# Fitting a helical minibinder to a VOC domain protein

The site on this VOC domain-containing protein from Micromonospora poses a problem of mixed chemistry. Its strands present aromatic and aliphatic side chains among charged ones, with polar loops alongside. A binder must cover the greasy patches without stranding the polar groups it buries.

Target sequence: MTISNAVTWFEIGTERPDEAQRFYGDLFGWRFTEEGTGETSYRTTEGAGAGIGGAIRGTAGTGPNYAIFYVQVTDVAETCRRAEAAGGKVVVPVKTNPNGLTLAHLLDPAGNHVGVFAPPPAGA

Starting binder: GLSLAELFALLFKGNPIVILSGAFGLYYELNKLKKRGDSIEDLKKYFEEFKEDFREKFKDIDDKEFIEEAFDMFEDVFERVIKNR

The predicted pose of the binder on its target:
């Protein structure tokens, strides 16, 4: 099978992104970079540099806090169909951004929150 | 090409960040009501209230497409919940 069914990104969704950044920074030494613009709070990190990178997302209190990983797949819509057939649920519908990144959020059958994404097609 | 950090950051330019968390929160609450036995009409009432609360909470965002993008995603979430068994 393809190598792209790997966990390659993580995301911490929180209503208190400043506190989260301080917590993970103090506890694990993670360094963060503000990657968004305007009012959005998206702060990325390479972690300690030996594993995958990820981000803290400010949620502004619009949903529960979460800490999820993203599985990188080749076709998010197909993955979502297969997940539902296997007893999972799609909780954030497939969204393709103008930059070509596609993502969705799932629950596994026990209700664990997981992300899936596909980068823009090769050569895009 | 762009790194994952750049790709995910560009995805969220212009305040789409709260749209995804809102979609997750909406799904979670609608399913709680559905498991409780609430009718489709009660789910619709909650959904309309959720949209109005969302609009009010983010009324100061200077991006006319923001609400449209949010509500498009929230409609997809609502339809998925009422279609699921």
């Amino acid at each position: 099978m393809t190598i792209s069914n790997a966990v390659t990104w993580f995301e911490i969704g929180t209503e208190r992104p400043d506190e989260a950044q301080r917590f993970y920074g103090d506890l694990f030494g993670w360094r963060f970079t503000e990657e968004g613009t305007g009012e959005t709070s998206y702060r990325t990190t390479e972690g300690a540099g030996a594993g995958i990178g990820g981000a803290i997302r400010g949620t502004a209190g619009t949903g529960p806090n979460y800490a999820i990983f993203y599985v990188q797949v080749t076709d998010v819509a197909e993955t979502c169909r297969r997940a539902e057939a296997a007893g999972g649920k799609v909780v954030v519908p497939v969204k393709t951004n103008p930059n070509g990144l596609t993502l969705a959020h799932l629950l596994d059958p026990a209700g664990n929150h997981v992300g899936v994404f596909a980068p823009p097609p090769a050569g895009a | 090409g762009l790194s994952l950090a750049e790709l995910f950051a560009l995805l969220f330019k212009g305040n789409p960040i709260v749209i995804l968390s809102g979609a997750f929160g909406l799904y979670y609450e609608l399913n709680k009501l559905k498991k409780r036995g609430d009718s489709i009409e009660d789910l619709k009432k909650y959904f309309e209230e959720f949209k109005e609360d969302f609009r009010e909470k983010f009324k100061d965002i200077d991006d006319k497409e923001f609400i449209e993008e949010a509500f498009d995603m929230f409609e997809d979430v609502f339809e998925r919940v009422i279609k699921n068994r």

All structures and binding effects here are computed, not measured, and may be mistaken. Each mutant is built from and compared with the incumbent, the best design so far. Edits always refer to the binder.

## Helix 1 and its surroundings

What does L11F+P16D do in helices 1 and 2?

Prediction: The mutant is superior by the score and becomes the incumbent. Phe11 keeps leucine's contacts with target Asn97, Leu101 and Leu103 and also reaches Lys95. Asp16 forms a salt bridge with that lysine, where proline had no steady contact. Either edit could supply the gain.

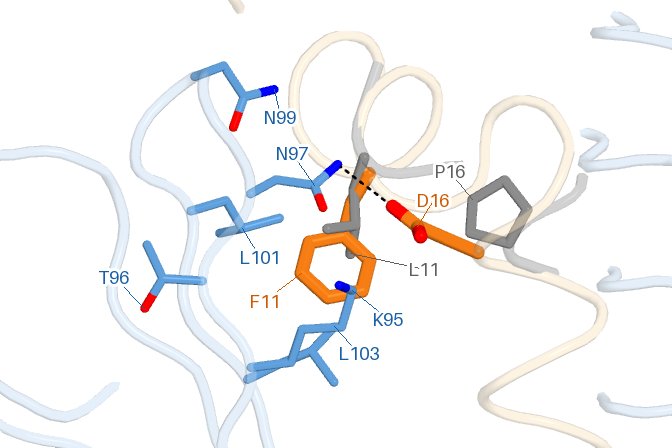
L11F+P16D near target Lys95, Asn97, Leu101 and Leu103, with old side chains gray, new ones orange and target residues blue. Dashes in these pictures mark polar contacts in a single prediction; the description keeps to bonds found in a majority of the models.

How does A5V+R80V, in helices 1 and 4, compare?

Prediction: It is inferior by the score. Val5 rests on target Trp9 and Thr44, as alanine does. Val80 gives up arginine's salt bridge to target Glu84 and only grazes Val90, a plausible cost with nothing to offset it.

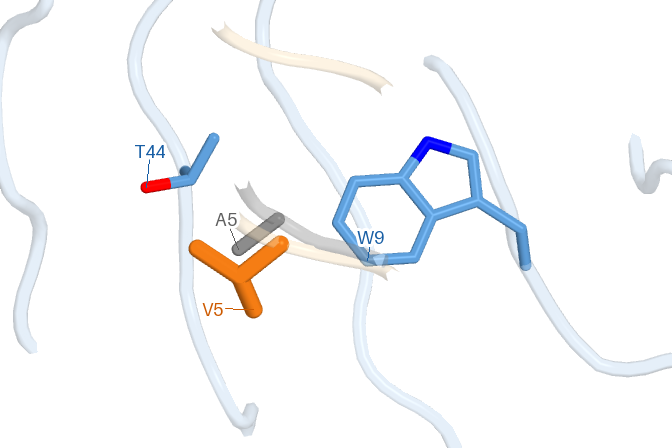
A5V beside target Trp9 and Thr44.

What follows from L10N+D16K?

Prediction: The pair is predicted to be harmful. Asn10 hydrogen-bonds to target Asn97 and Asn99, whereas leucine bonds only to Asn97, through its backbone. Lys16, however, loses the salt bridge to target Lys95 and has no steady partner. Like charges may be repelling each other.

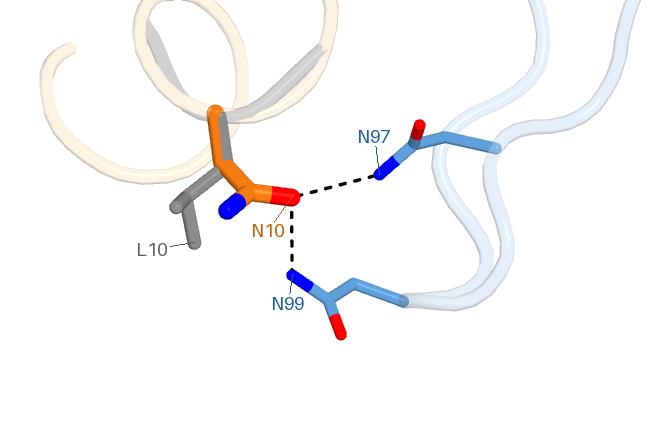
L10N beside target Asn97 and Asn99.

What happens with the aromatic pair A5F+D76Y?

Prediction: This mutant is far inferior by the score. In the incumbent, Ala5 sits on target Trp9 and Thr44, and Asp76 on target Pro93. The mutant cannot be placed with confidence, so crowding by either ring is only a guess.

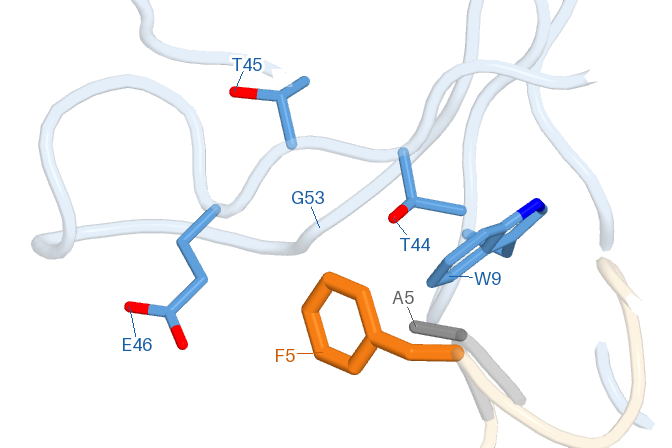
A5F near target Trp9, Thr44 and Glu46.

Does L7I matter in helix 1?

Prediction: The edit is predicted to be harmless, with no real gain, and is not kept. Isoleucine retains leucine's contact with target Pro120 and adds Leu101. Either isomer seems to serve.

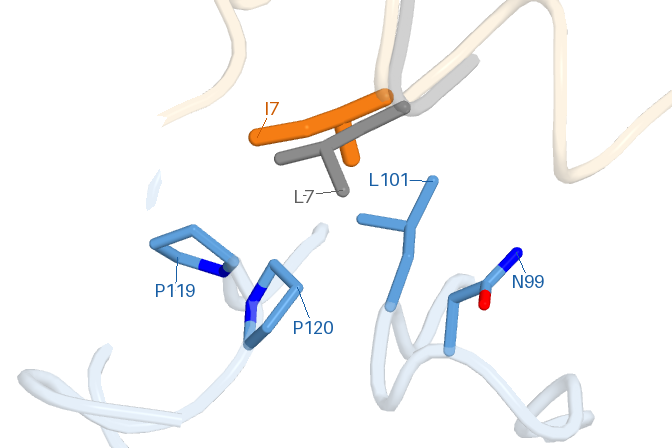
L7I near target Leu101 and Pro120.

## Helices 2 and 4

What is the effect of F24E in helix 2?

Prediction: The edit is predicted to be helpful and is carried forward. Phenylalanine lies against target Pro64, Tyr66, Val91 and His113. Glutamate instead forms a salt bridge with target Arg57 and touches Val92, while binder Tyr28 gains Val91. Pairing the arginine apparently outweighs the lost ring packing and the hydrogen bonds lost by binder Ile17 and Lys57.

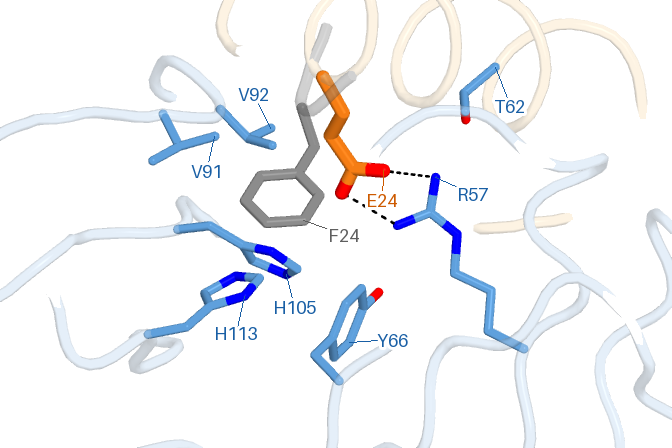
F24E among target Arg57, Tyr66, Val91, Val92 and His113.

And K83R in helix 4?

Prediction: The score is about level, so the incumbent stays. Both side chains are positive, and neither makes steady contact with the target.

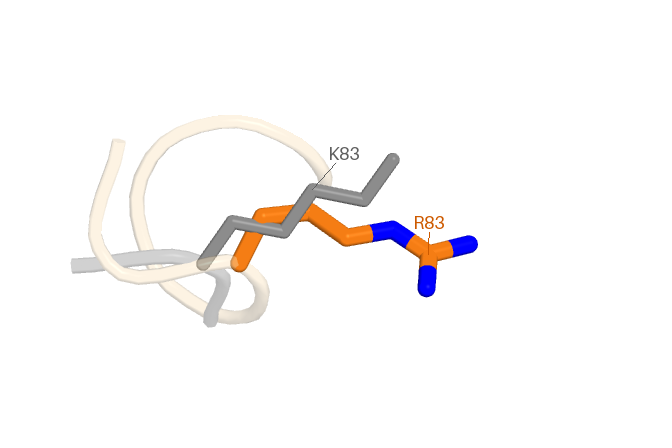
K83R, with no target residue close enough to draw.

How does V18L fare in helix 2?

Prediction: It is predicted to be harmless but no better, and is dropped. The longer leucine reaches target Thr40, which valine does not, yet the added contact seems to be worth little.

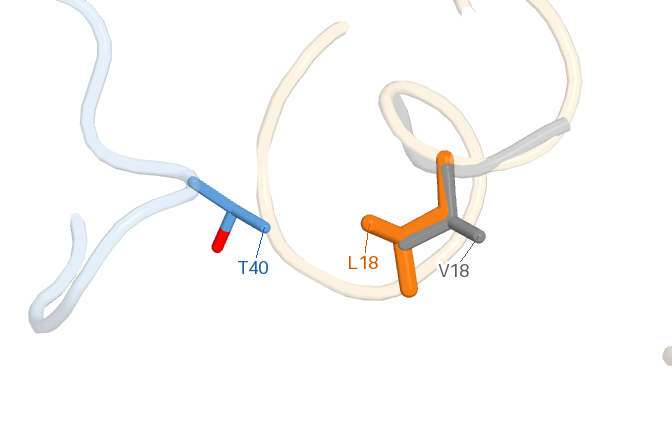
V18L beside target Thr40.

## Where helices 1 and 2 meet the target

What does A5K+F11L+D16E bring?

Prediction: The combination is predicted to be harmful. Lys5 keeps alanine's contacts with target Trp9 and Thr44. Leu11 loses the ring's reach to target Lys95 and Thr96, and Glu16 touches Lys95 without aspartate's salt bridge. A looser hold on that strand may be responsible, though no edit is isolated.

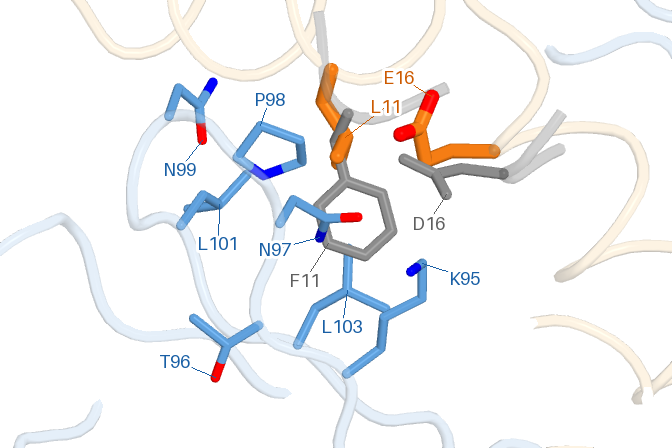
F11L+D16E near target Lys95, Thr96, Asn97 and Leu103.

How does K13G+S21N+Y27F+F58Y compare?

Prediction: Superior by the score, it takes over as incumbent. Asn21 keeps serine's hydrogen bonds to target Arg57 and Thr62 and adds bonds to the backbone of Gly58 and Thr59. Phe27, lacking tyrosine's hydroxyl, extends from target Val91 and Leu107 to Lys89 and Val90. Binder positions 13 and 58 have no steady contact before or after. Credit cannot be divided among the edits.

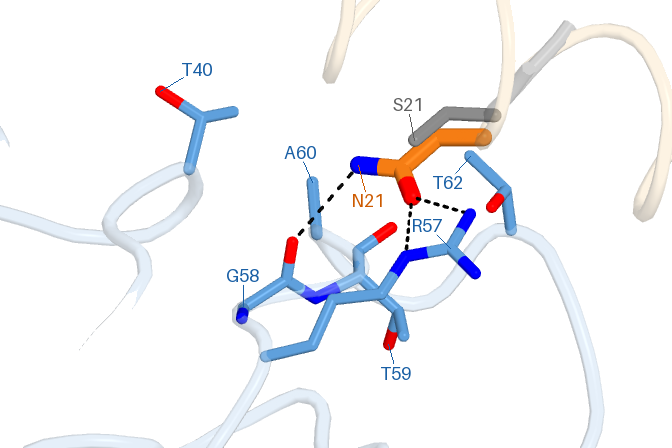
S21N near target Arg57, Gly58, Thr59 and Thr62.

What does I17N do in helix 2?

Prediction: This edit is predicted to be helpful and is kept. Asparagine preserves isoleucine's packing against target Thr40 and Arg57 while adding hydrogen bonds to Arg57 and the Glu39 backbone. An amide can both donate and accept hydrogen bonds, which probably suits this polar edge better than a hydrocarbon.

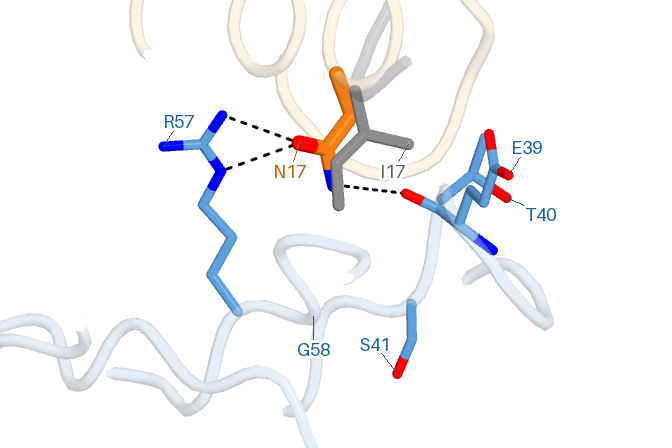
I17N near target Glu39, Thr40 and Arg57.

What comes of F8Y+F12Q+D16A+L20A?

Prediction: The mutant is far inferior by the score, and the binder shifts position. Phe8 nestles among target Trp9, Tyr42, Tyr70, Leu101, Leu103 and Phe117; of these, Tyr8 keeps only Trp9 and moves toward Thr44, Thr45 and Glu46. Gln12 merely brushes target Tyr42, where phenylalanine packs. Ala16 loses the salt bridge to target Lys95, and Ala20 nearly lets go of Val92. Weakening so many supports together probably unseats the binder.

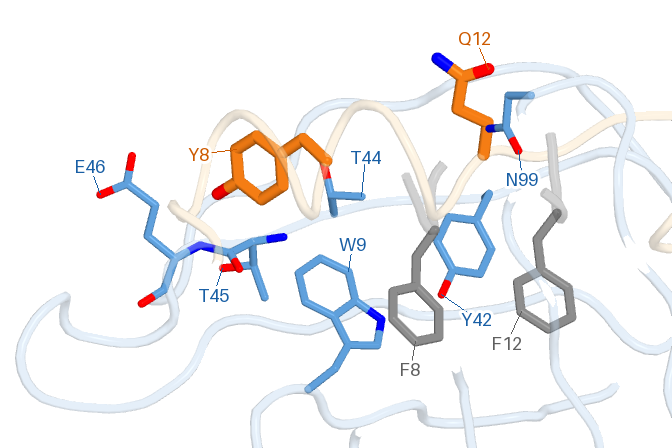
F8Y+F12Q near target Trp9, Tyr42 and Glu46, with the old binder laid onto the new pose.

Where does F12L+D16W leave the design?

Prediction: Together the edits are predicted to be harmless, and the incumbent stands. Leu12 keeps target Tyr42 and Leu103 but loses Glu11 and Arg57. Trp16 packs against target Lys95 in place of the salt bridge. That charge pair thus looks replaceable, perhaps because a broad ring can lie along lysine's hydrocarbon stem.

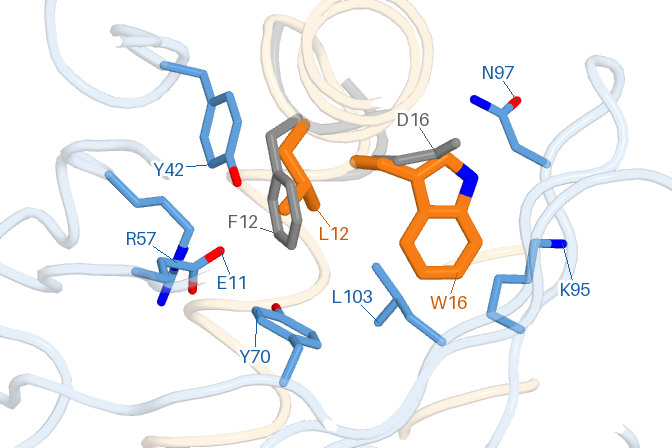
F12L+D16W near target Tyr42, Arg57, Lys95 and Leu103.

## Across the target's strands

Does L20I make a difference in helix 2?

Prediction: The score hardly moves, and leucine stays. Isoleucine holds on to target Val92 and trades Lys95 for Arg57, apparently an even exchange.

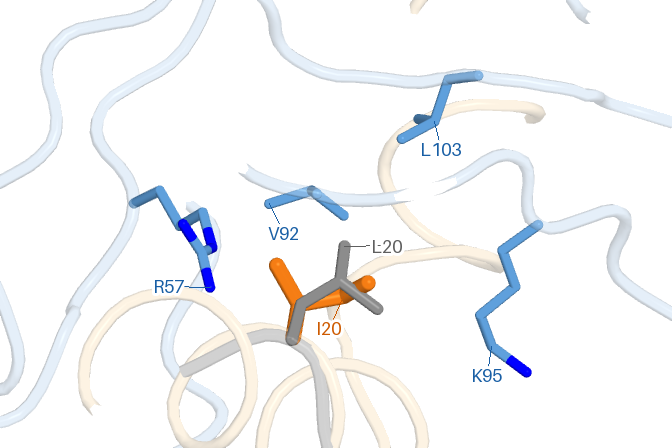
L20I near target Arg57, Val92 and Lys95.

What about E75D in helix 4?

Prediction: It is predicted to be harmless and is not adopted. Neither acid has a steady target contact. Elsewhere, binder Glu69 gains a salt bridge to target Lys95 and binder Asn17 loses packing on Arg57, with no net benefit.

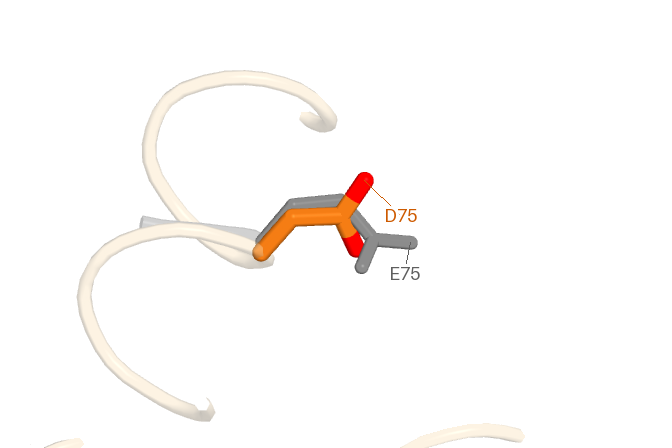
E75D, with no target residue close enough to draw.

How does F12L+N21S+Y28F perform?

Prediction: The mutant is superior by the score and replaces the incumbent. Of phenylalanine's partners, Leu12 retains only target Tyr42. Ser21 still hydrogen-bonds to target Arg57 but exchanges Thr59 and Thr62 for Ala60. Phe28 adds target Leu107 to tyrosine's Pro64 and Val91, and shedding a hydroxyl may suit that greasy patch, although the edit is not tested alone. The return to serine cautions against crediting Asn21 for the earlier gain.

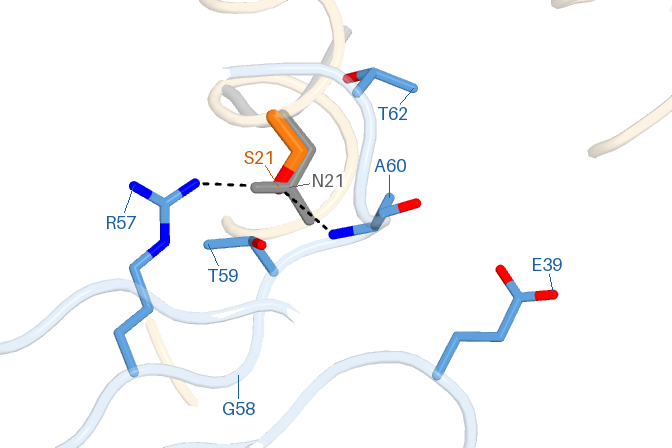
N21S near target Arg57, Thr59, Ala60 and Thr62.

What results from L4A+L7F+L20F?

Prediction: The set is predicted to be very harmful. Ala4 keeps target Trp9 but loses leucine's contacts with Thr8 and Phe117. Phe7 keeps target Pro120 and adds Leu101, but loses a backbone hydrogen bond to Asn99. Phe20 spreads from target Val92 to Leu103 and His105, while binder Ser21 leaves Ala60. A gap at position 4 or crowding by the rings could explain the loss.

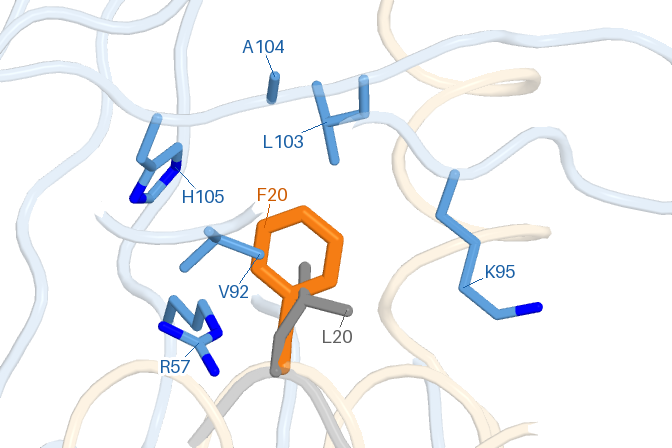
L20F near target Val92, Leu103 and His105.

## The whole interface

The best design is the F12L+N21S+Y28F mutant, far superior to the start by the score and with a confidently predicted interface. Relative to the start, it carries L11F+F12L+K13G+P16D+I17N+F24E+Y27F+Y28F+F58Y.

Final binder: GLSLAELFALFLGGNDNVILSGAEGLFFELNKLKKRGDSIEDLKKYFEEFKEDFREKYKDIDDKEFIEEAFDMFEDVFERVIKNR

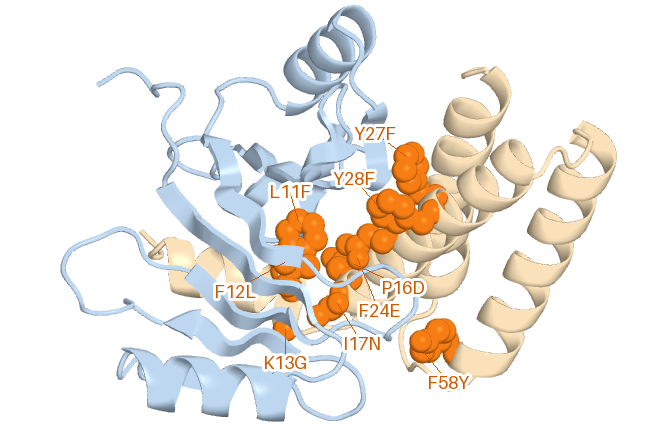
The final complex, with the target pale blue, the binder pale orange and side chains that differ from the start as orange spheres.

The predictions favor a hydrophobic helix 1: binder Leu4 and Phe8 against target Trp9 and Phe117, Phe11 by Leu101 and Leu103, and leucine or phenylalanine at position 12 on Tyr42. In helix 2, they favor leucine or isoleucine at position 20 on target Val92, and phenylalanines at 27 and 28 over Val91 and Leu107.

Around target Arg57, they favor polar partners. Binder Glu24 and Asn17 have the clearest support, each helping as a lone edit, and serine or asparagine at 21 adds a hydrogen bond. Binder Asp16 pairs with target Lys95, though tryptophan appears tolerated, and binder Arg80 pairs with target Glu84.

The warnings are less certain because they come from combined edits. The predictions disfavor enlarging binder Ala5, placing lysine at 16, removing Arg80, making positions 8 and 12 polar, shrinking Leu4, and putting alanine or phenylalanine at 20.